The binder, a nanobody, covers a surface of Sphingomonas 3-isopropylmalate dehydratase formed by the N-terminal stretch, several loops and a group of helices toward the C-terminus.

Target sequence: MTPWRPLSARAAVLASPDIDTDKILPARFMKGLERHGLGVHLFADVRTGDPAYALAADRAIIVAGRNFGSGSSREHAVWALTGHGIRCVIAPSFGSIFAGNAASNGLLLATVSDADLATLADHLAAVPDAPVAVDLHAQEIRTGNIMVGFAIDPAVREALIAGLDDIGRTLRHQDAIAAYEAAH

Starting nanobody: QVQLVESGGGSVQAGGSLRLSCAASGSFDHVLILGWFRQAPGKEREGVAALLRIDGETYYADSVKGRFTVSLDNAKNTVYLQMNSLKPEDTALYYCAAYALFREGGSGYKLYKYWGQGTQVTVSA

Structure prediction before any mutation:
């Protein structure tokens, strides 16, 4: 089995609650079915007034407040995030329609408690360039000496694990088999 | 919903190189895992290499590590398998595979596996 590797990247902290899909991608950019090129418009309206929303290209993880991705039924906000290079959002909760769209477009949504979010955000405020590791298999987030658990839609997690297990059985990779057995 | 077309197979002497291509179309943005498989005569189909799109990480069977490289050109929706230092035991029909995640009903998701037609690689001694 192919070994699971944690996503390891730097994070942007956007701890405000209720970051809706209009903030993520203004509606004027949602007119087509084009999914490529939307990343340059990520947070287009809010980033002119708040530099925290002008995410550097090496920030593949967002640490956000509750109800991230509220509002829209359209996939365009997810495409703006993934097109910018965002691979994971860590938050206490997500808009339900946004959550459904994220899974099938390869954007991981990791739900943590409010207390754990505050712990992560405080650490990243002190050490902004700290790598953050998101382990889908173990369902753990690690940065510095901090380790917190996270929740993800179990159907999404099982589908990803099943795909890697299908390939991994025939790759004859011993480390992947050991990691799978340890987590299950 | 995902179509895969392989090309680049052929005959080569041992020690040679080939580059396989897999052009993807349809719902490619839903593809989370890309893989290459092979089937030699009289053997079961086996995995050769995999690429996770979410982080770009690549994985290889022990028999091909250091010799084969999987890569993705997102602009062309094309997956490649660069095969170097080929050996007669690499002779097989090579398949591209894509694992795509789609919503099923209100709360479910299903991972679908799509195959290409296969392309023959023959390595002579």

All structures and binding effects here are computed predictions, with no experimental measurements behind them. Numbering runs sequentially along each chain and follows no antibody scheme. Each mutant is built on, and compared with, the baseline: the best design so far.

## Mutant 1

D29R+Y59V+R103T is predicted to bind worse than the starting design. In the baseline, Asp29 (CDR1) forms a salt bridge with target Arg35, Tyr59 (CDR2) lies against target Thr2, Pro3 and Arg5, and Arg103 (CDR3) meets target Gly100. The mutant has no reliable placement. Arginine facing Arg35 could be repelled, but no edit is tested alone.

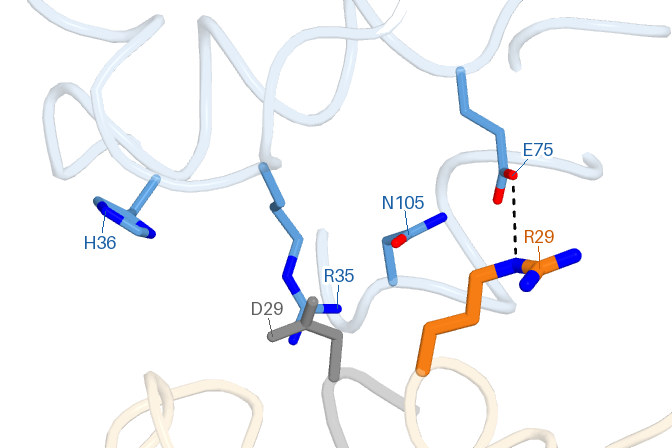
D29R near target Arg35 and Asn105, with the old side chain gray, the new one orange and target residues blue. The close-ups each come from a single predicted structure, whose polar contacts are dashed; some don't hold up in repeat predictions, and the text doesn't count them.

## Mutant 2

D29P+L52F+Y59W also scores below the baseline. Proline gives up the salt bridge, while larger rings replace Tyr59 and CDR2's Leu52, which rests against target Leu164. The model cannot dock this mutant convincingly, so the cause stays open.

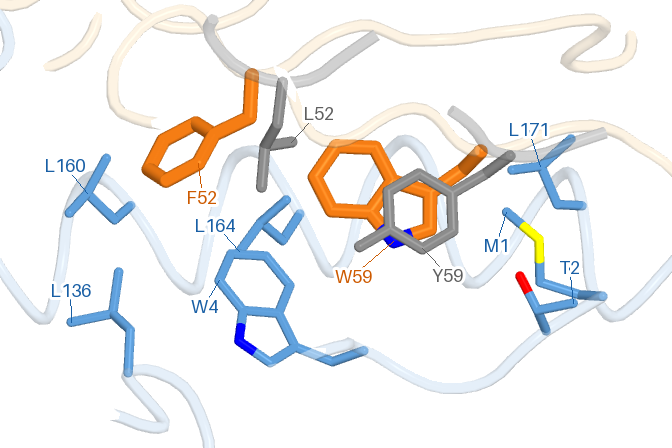
Y59W and L52F with target Thr2, Trp4 and Leu164.

## Mutant 3

H30Y+L101F brings a predicted loss. His30 in CDR1 hydrogen-bonds to the backbone of target Ser104, which Leu101 in CDR3 only grazes. Bulkier rings may crowd this spot, though the mutant's binding mode is too uncertain to tell.

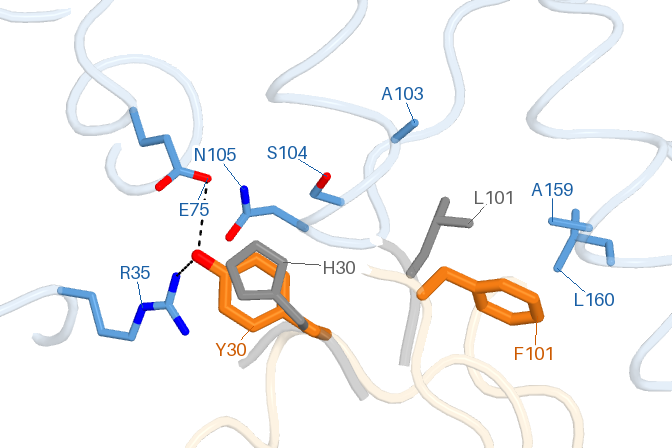
H30Y and L101F with target Ala103, Ser104 and Asn105.

## Mutant 4

L52G is expected to be a much weaker binder. Glycine removes the side chain that met target Leu164, and no dependable complex emerges. Position 52 probably needs to supply hydrophobic contact, and glycine may also loosen CDR2.

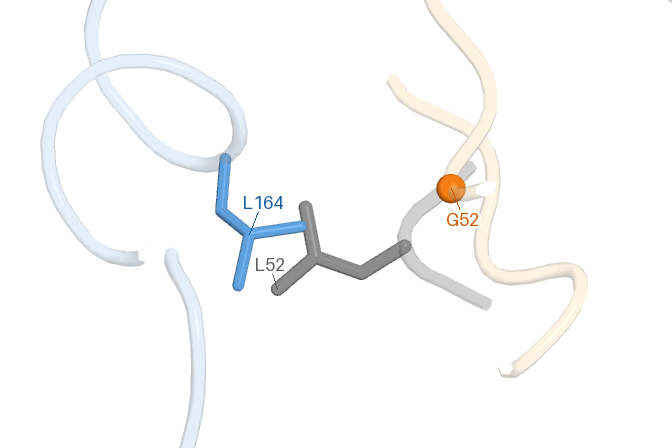
L52G beside target Leu164.

## Mutant 5

Y59K scores about level with the baseline and is not kept. Lysine trades tyrosine's contacts with target Thr2, Pro3 and Arg5 for one with Trp4. Binder Ala50 also reaches Trp4, while His30 loses its packing against target Ser104. The aromatic ring at 59 seems dispensable.

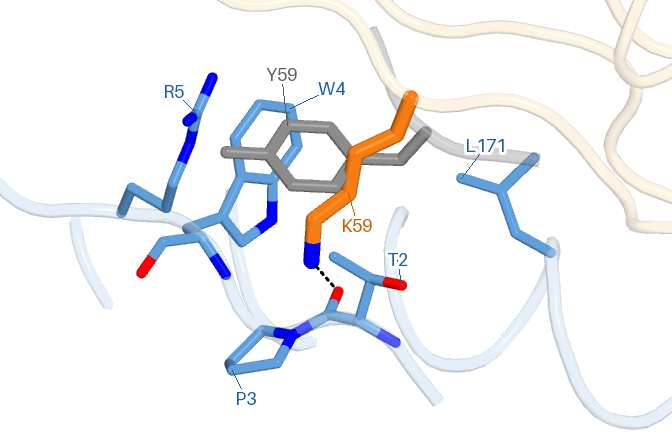
Y59K with target Thr2, Pro3, Trp4 and Arg5.

## Mutant 6

Y59D is less likely to bind, by the model. Tyrosine's N-terminal contacts give way to an uncertain placement. Since lysine is tolerated, aspartate may be too short to reach the target, or its negative charge may be unwelcome.

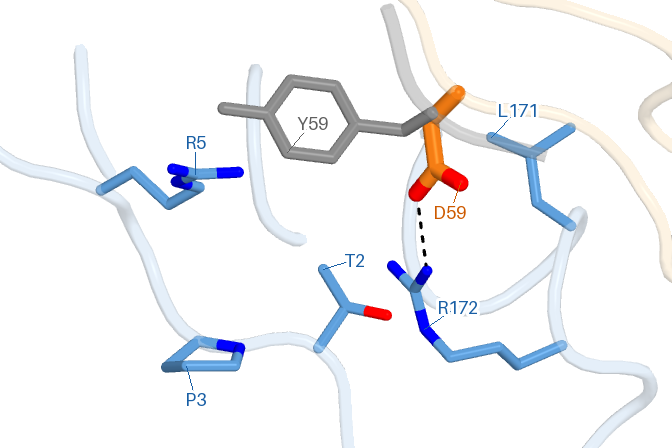
Y59D with target Thr2, Pro3 and Arg5.

## Mutant 7

D29N+D55T+Y59Q yields a large predicted gain and becomes the baseline. Asn29 gives up the salt bridge and only brushes target Arg35 and its surroundings. Thr55 in CDR2 stays against target Leu7 but lacks aspartate's backbone hydrogen bond to Arg87. Gln59 lies against target Trp4, as binder Ala50 and Glu57 now do, and framework Gly47 gains a backbone-to-backbone hydrogen bond with target Thr170.

Better seating around Trp4 may help, although lysine reached that residue without benefit. No single edit can take the credit.

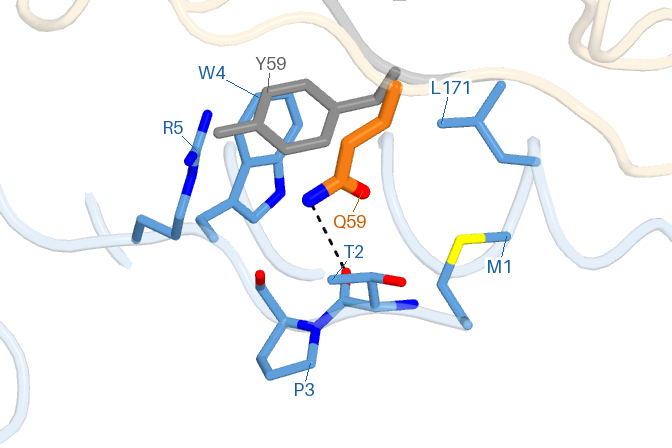
Y59Q with target Pro3, Trp4 and Arg5.

## Mutant 8

A50Y+L52V+R53Q scores far below the new baseline. In CDR2, Ala50 sits against target Trp4 and Ile167, Leu52 against Trp4 and Leu164, and Arg53 just reaches Arg87. The mutant has no trustworthy position. Tyrosine may overfill alanine's small space, but the other edits could contribute.

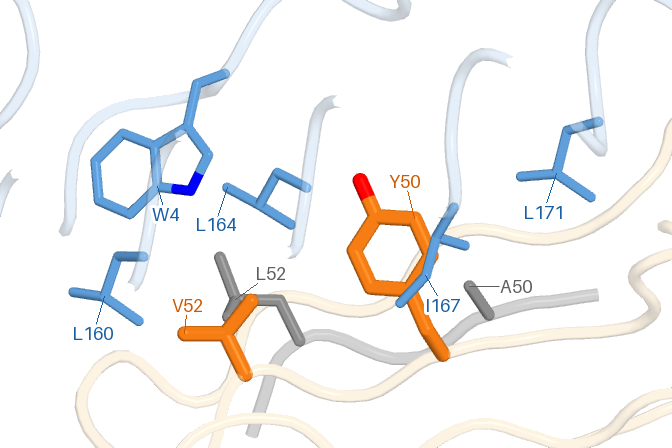
A50Y and L52V with target Trp4, Leu164 and Ile167.

## Mutant 9

I33W causes a large predicted loss. Ile33 in CDR1 nestles against target Gly163, Leu164 and Ile167, whereas the tryptophan mutant cannot be placed with confidence. The broad indole ring probably does not fit where isoleucine lies close to the helix.

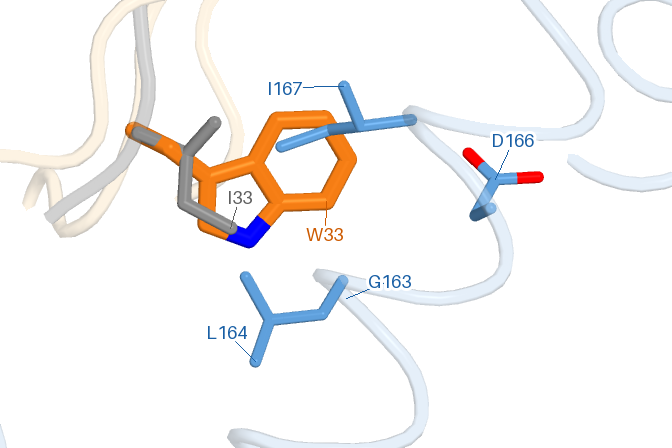
I33W with target Gly163, Leu164 and Ile167.

## Mutant 10

F102T+L111V is predicted to bind much worse. Both CDR3 residues make only glancing contact in the baseline, Phe102 with target Ser104 and Leu111 with Ala159 and Gly163. The mutant's placement is unreliable. Such light contacts do not explain the loss; these side chains may help shape the loop.

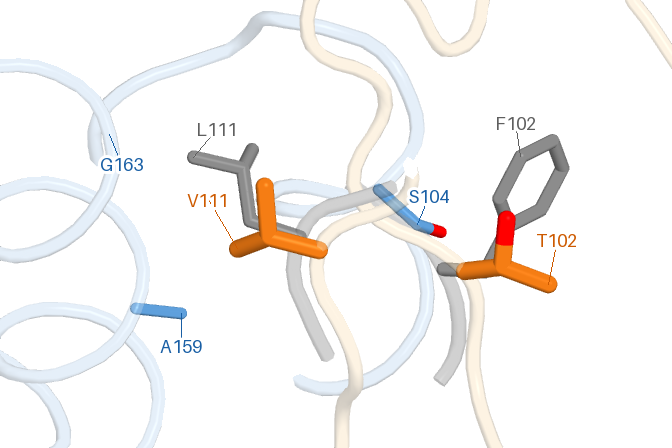
L111V and F102T with target Ser104, Ala159 and Gly163.

## Mutant 11

N29T+T55V is expected to be a weaker binder. Yet Thr29 hydrogen-bonds to target Arg35 and Asn105, which asparagine only brushed, and Val55 keeps the contact with target Leu7. Binder Ala50 does lose touch with Trp4, but the contacts give no clear explanation. Extra hydrogen bonds do not guarantee a predicted gain.

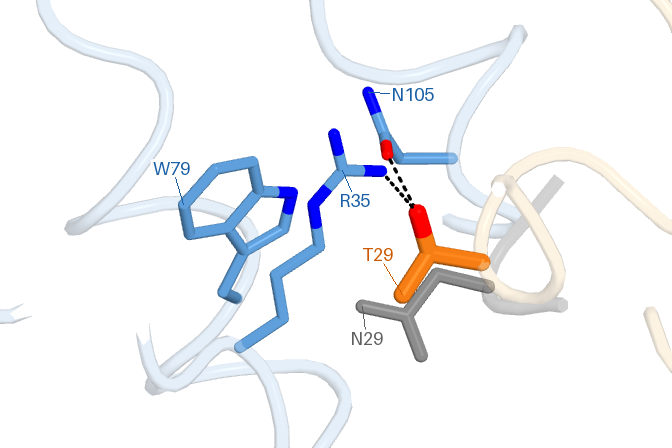
N29T with target Arg35, Trp79 and Asn105.

## Mutant 12

L52V+I54F is more likely to bind, by the model, and is carried forward. Val52 retains leucine's contacts with target Trp4 and Leu164. In the same loop, Ile54 only skimmed the surface, whereas Phe54 reaches target Leu108 and Leu160. Elsewhere, framework Glu46 meets target Gln174, and binder Tyr109 leaves Ala103. The ring's hydrophobic contacts plausibly help, though the edits are not separated.

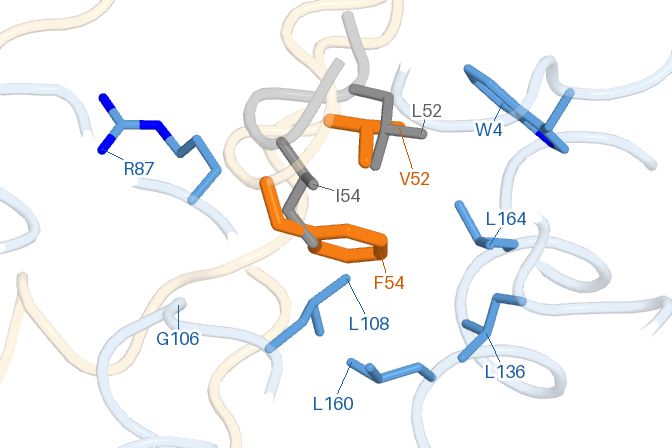
I54F and L52V with target Trp4, Leu108, Leu160 and Leu164.

## Mutant 13

With G26W, the design scores far below the baseline. Gly26 in CDR1 lies at the fringe of the interface near target Arg35, and tryptophan finds no lasting contact. Contacts do not account for this loss; the loop may need glycine's backbone freedom.

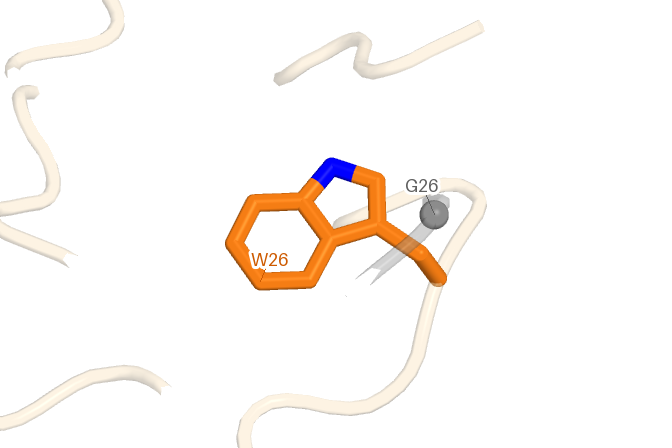
G26W, with no target residue close enough to draw.

## Mutant 14

V52Y is much less likely to bind, by the model. Valine fits against target Trp4 and Leu164, while tyrosine leaves the docking uncertain. With glycine also disfavored, this site appears to suit a medium-sized aliphatic side chain.

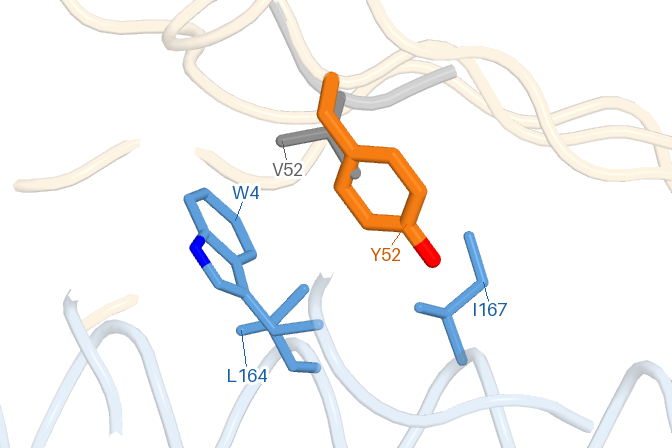
V52Y with target Trp4, Leu164 and Ile167.

## Mutant 15

L32Y is predicted to bind far better and becomes the baseline. Leu32 in CDR1 lay against target Leu160. Tyrosine keeps that contact, extends to Ala103, Gly106 and Leu108, and hydrogen-bonds to the Ala103 backbone. Binder Asn29 now hydrogen-bonds to target Arg35, Asn105 and the Gly106 backbone.

In exchange, binder Phe54 leaves Leu160, Leu101 leaves Ser104, and Tyr109 loses its hydrogen bond to the Gly100 backbone. Tyrosine probably suits this site because its ring covers nonpolar surface while its hydroxyl can reach a backbone partner.

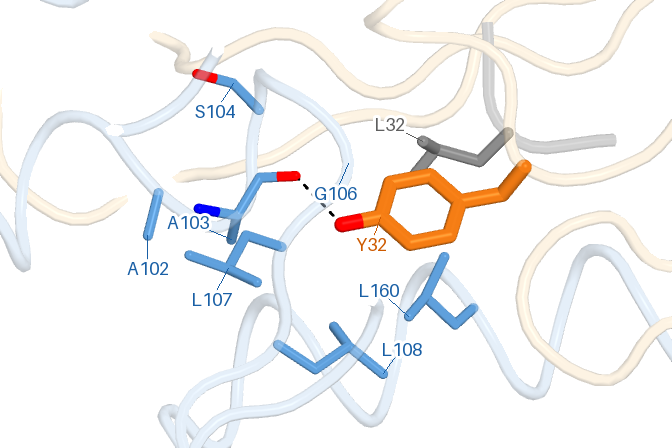
L32Y with target Ala103, Gly106, Leu108 and Leu160.

## What the target wants

The best design carries D29N+L32Y+L52V+I54F+D55T+Y59Q. It is expected to be a much stronger binder than the start, and its interface is modelled with confidence.

Final nanobody: QVQLVESGGGSVQAGGSLRLSCAASGSFNHVYILGWFRQAPGKEREGVAALVRFTGETQYADSVKGRFTVSLDNAKNTVYLQMNSLKPEDTALYYCAAYALFREGGSGYKLYKYWGQGTQVTVSA

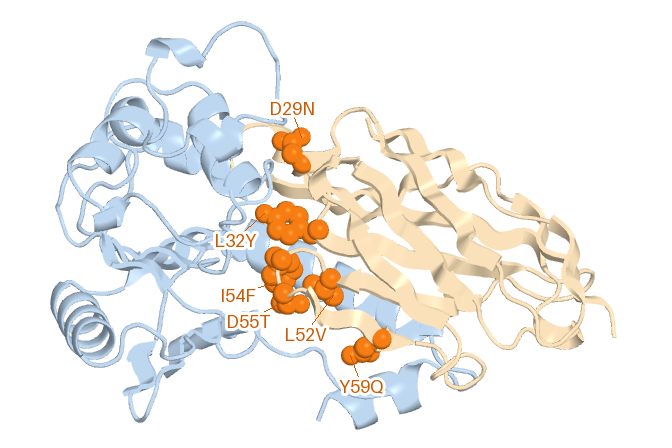
The whole final complex, with the target pale blue, the binder pale orange and side chains that differ from the start as orange spheres.

The predictions favor a closely fitted hydrophobic center. Binder Ile33, Ala50 and Val52 supply compact nonpolar side chains against target Trp4, Leu164 and Ile167. Aromatic rings suit the area around target Leu108: Tyr32, the clearest single gain, and Phe54, which arrives alongside Val52.

Around this center, the favored design uses neutral polar residues, with Asn29 by target Arg35 and Asn105, Thr55 by Leu7, and Gln59 by Pro3 and Trp4. It retains hydrogen bonds from His30 to target Ser104 and from Tyr99 to Asp166, plus salt bridges from Glu57 to target Arg5 and from Lys113 to Asp166. None of these retained bonds is tested alone.

The predictions argue against tryptophan at binder positions 26 and 33, glycine or tyrosine at 52, aspartate at 59, and shrinking Phe102 and Leu111 together.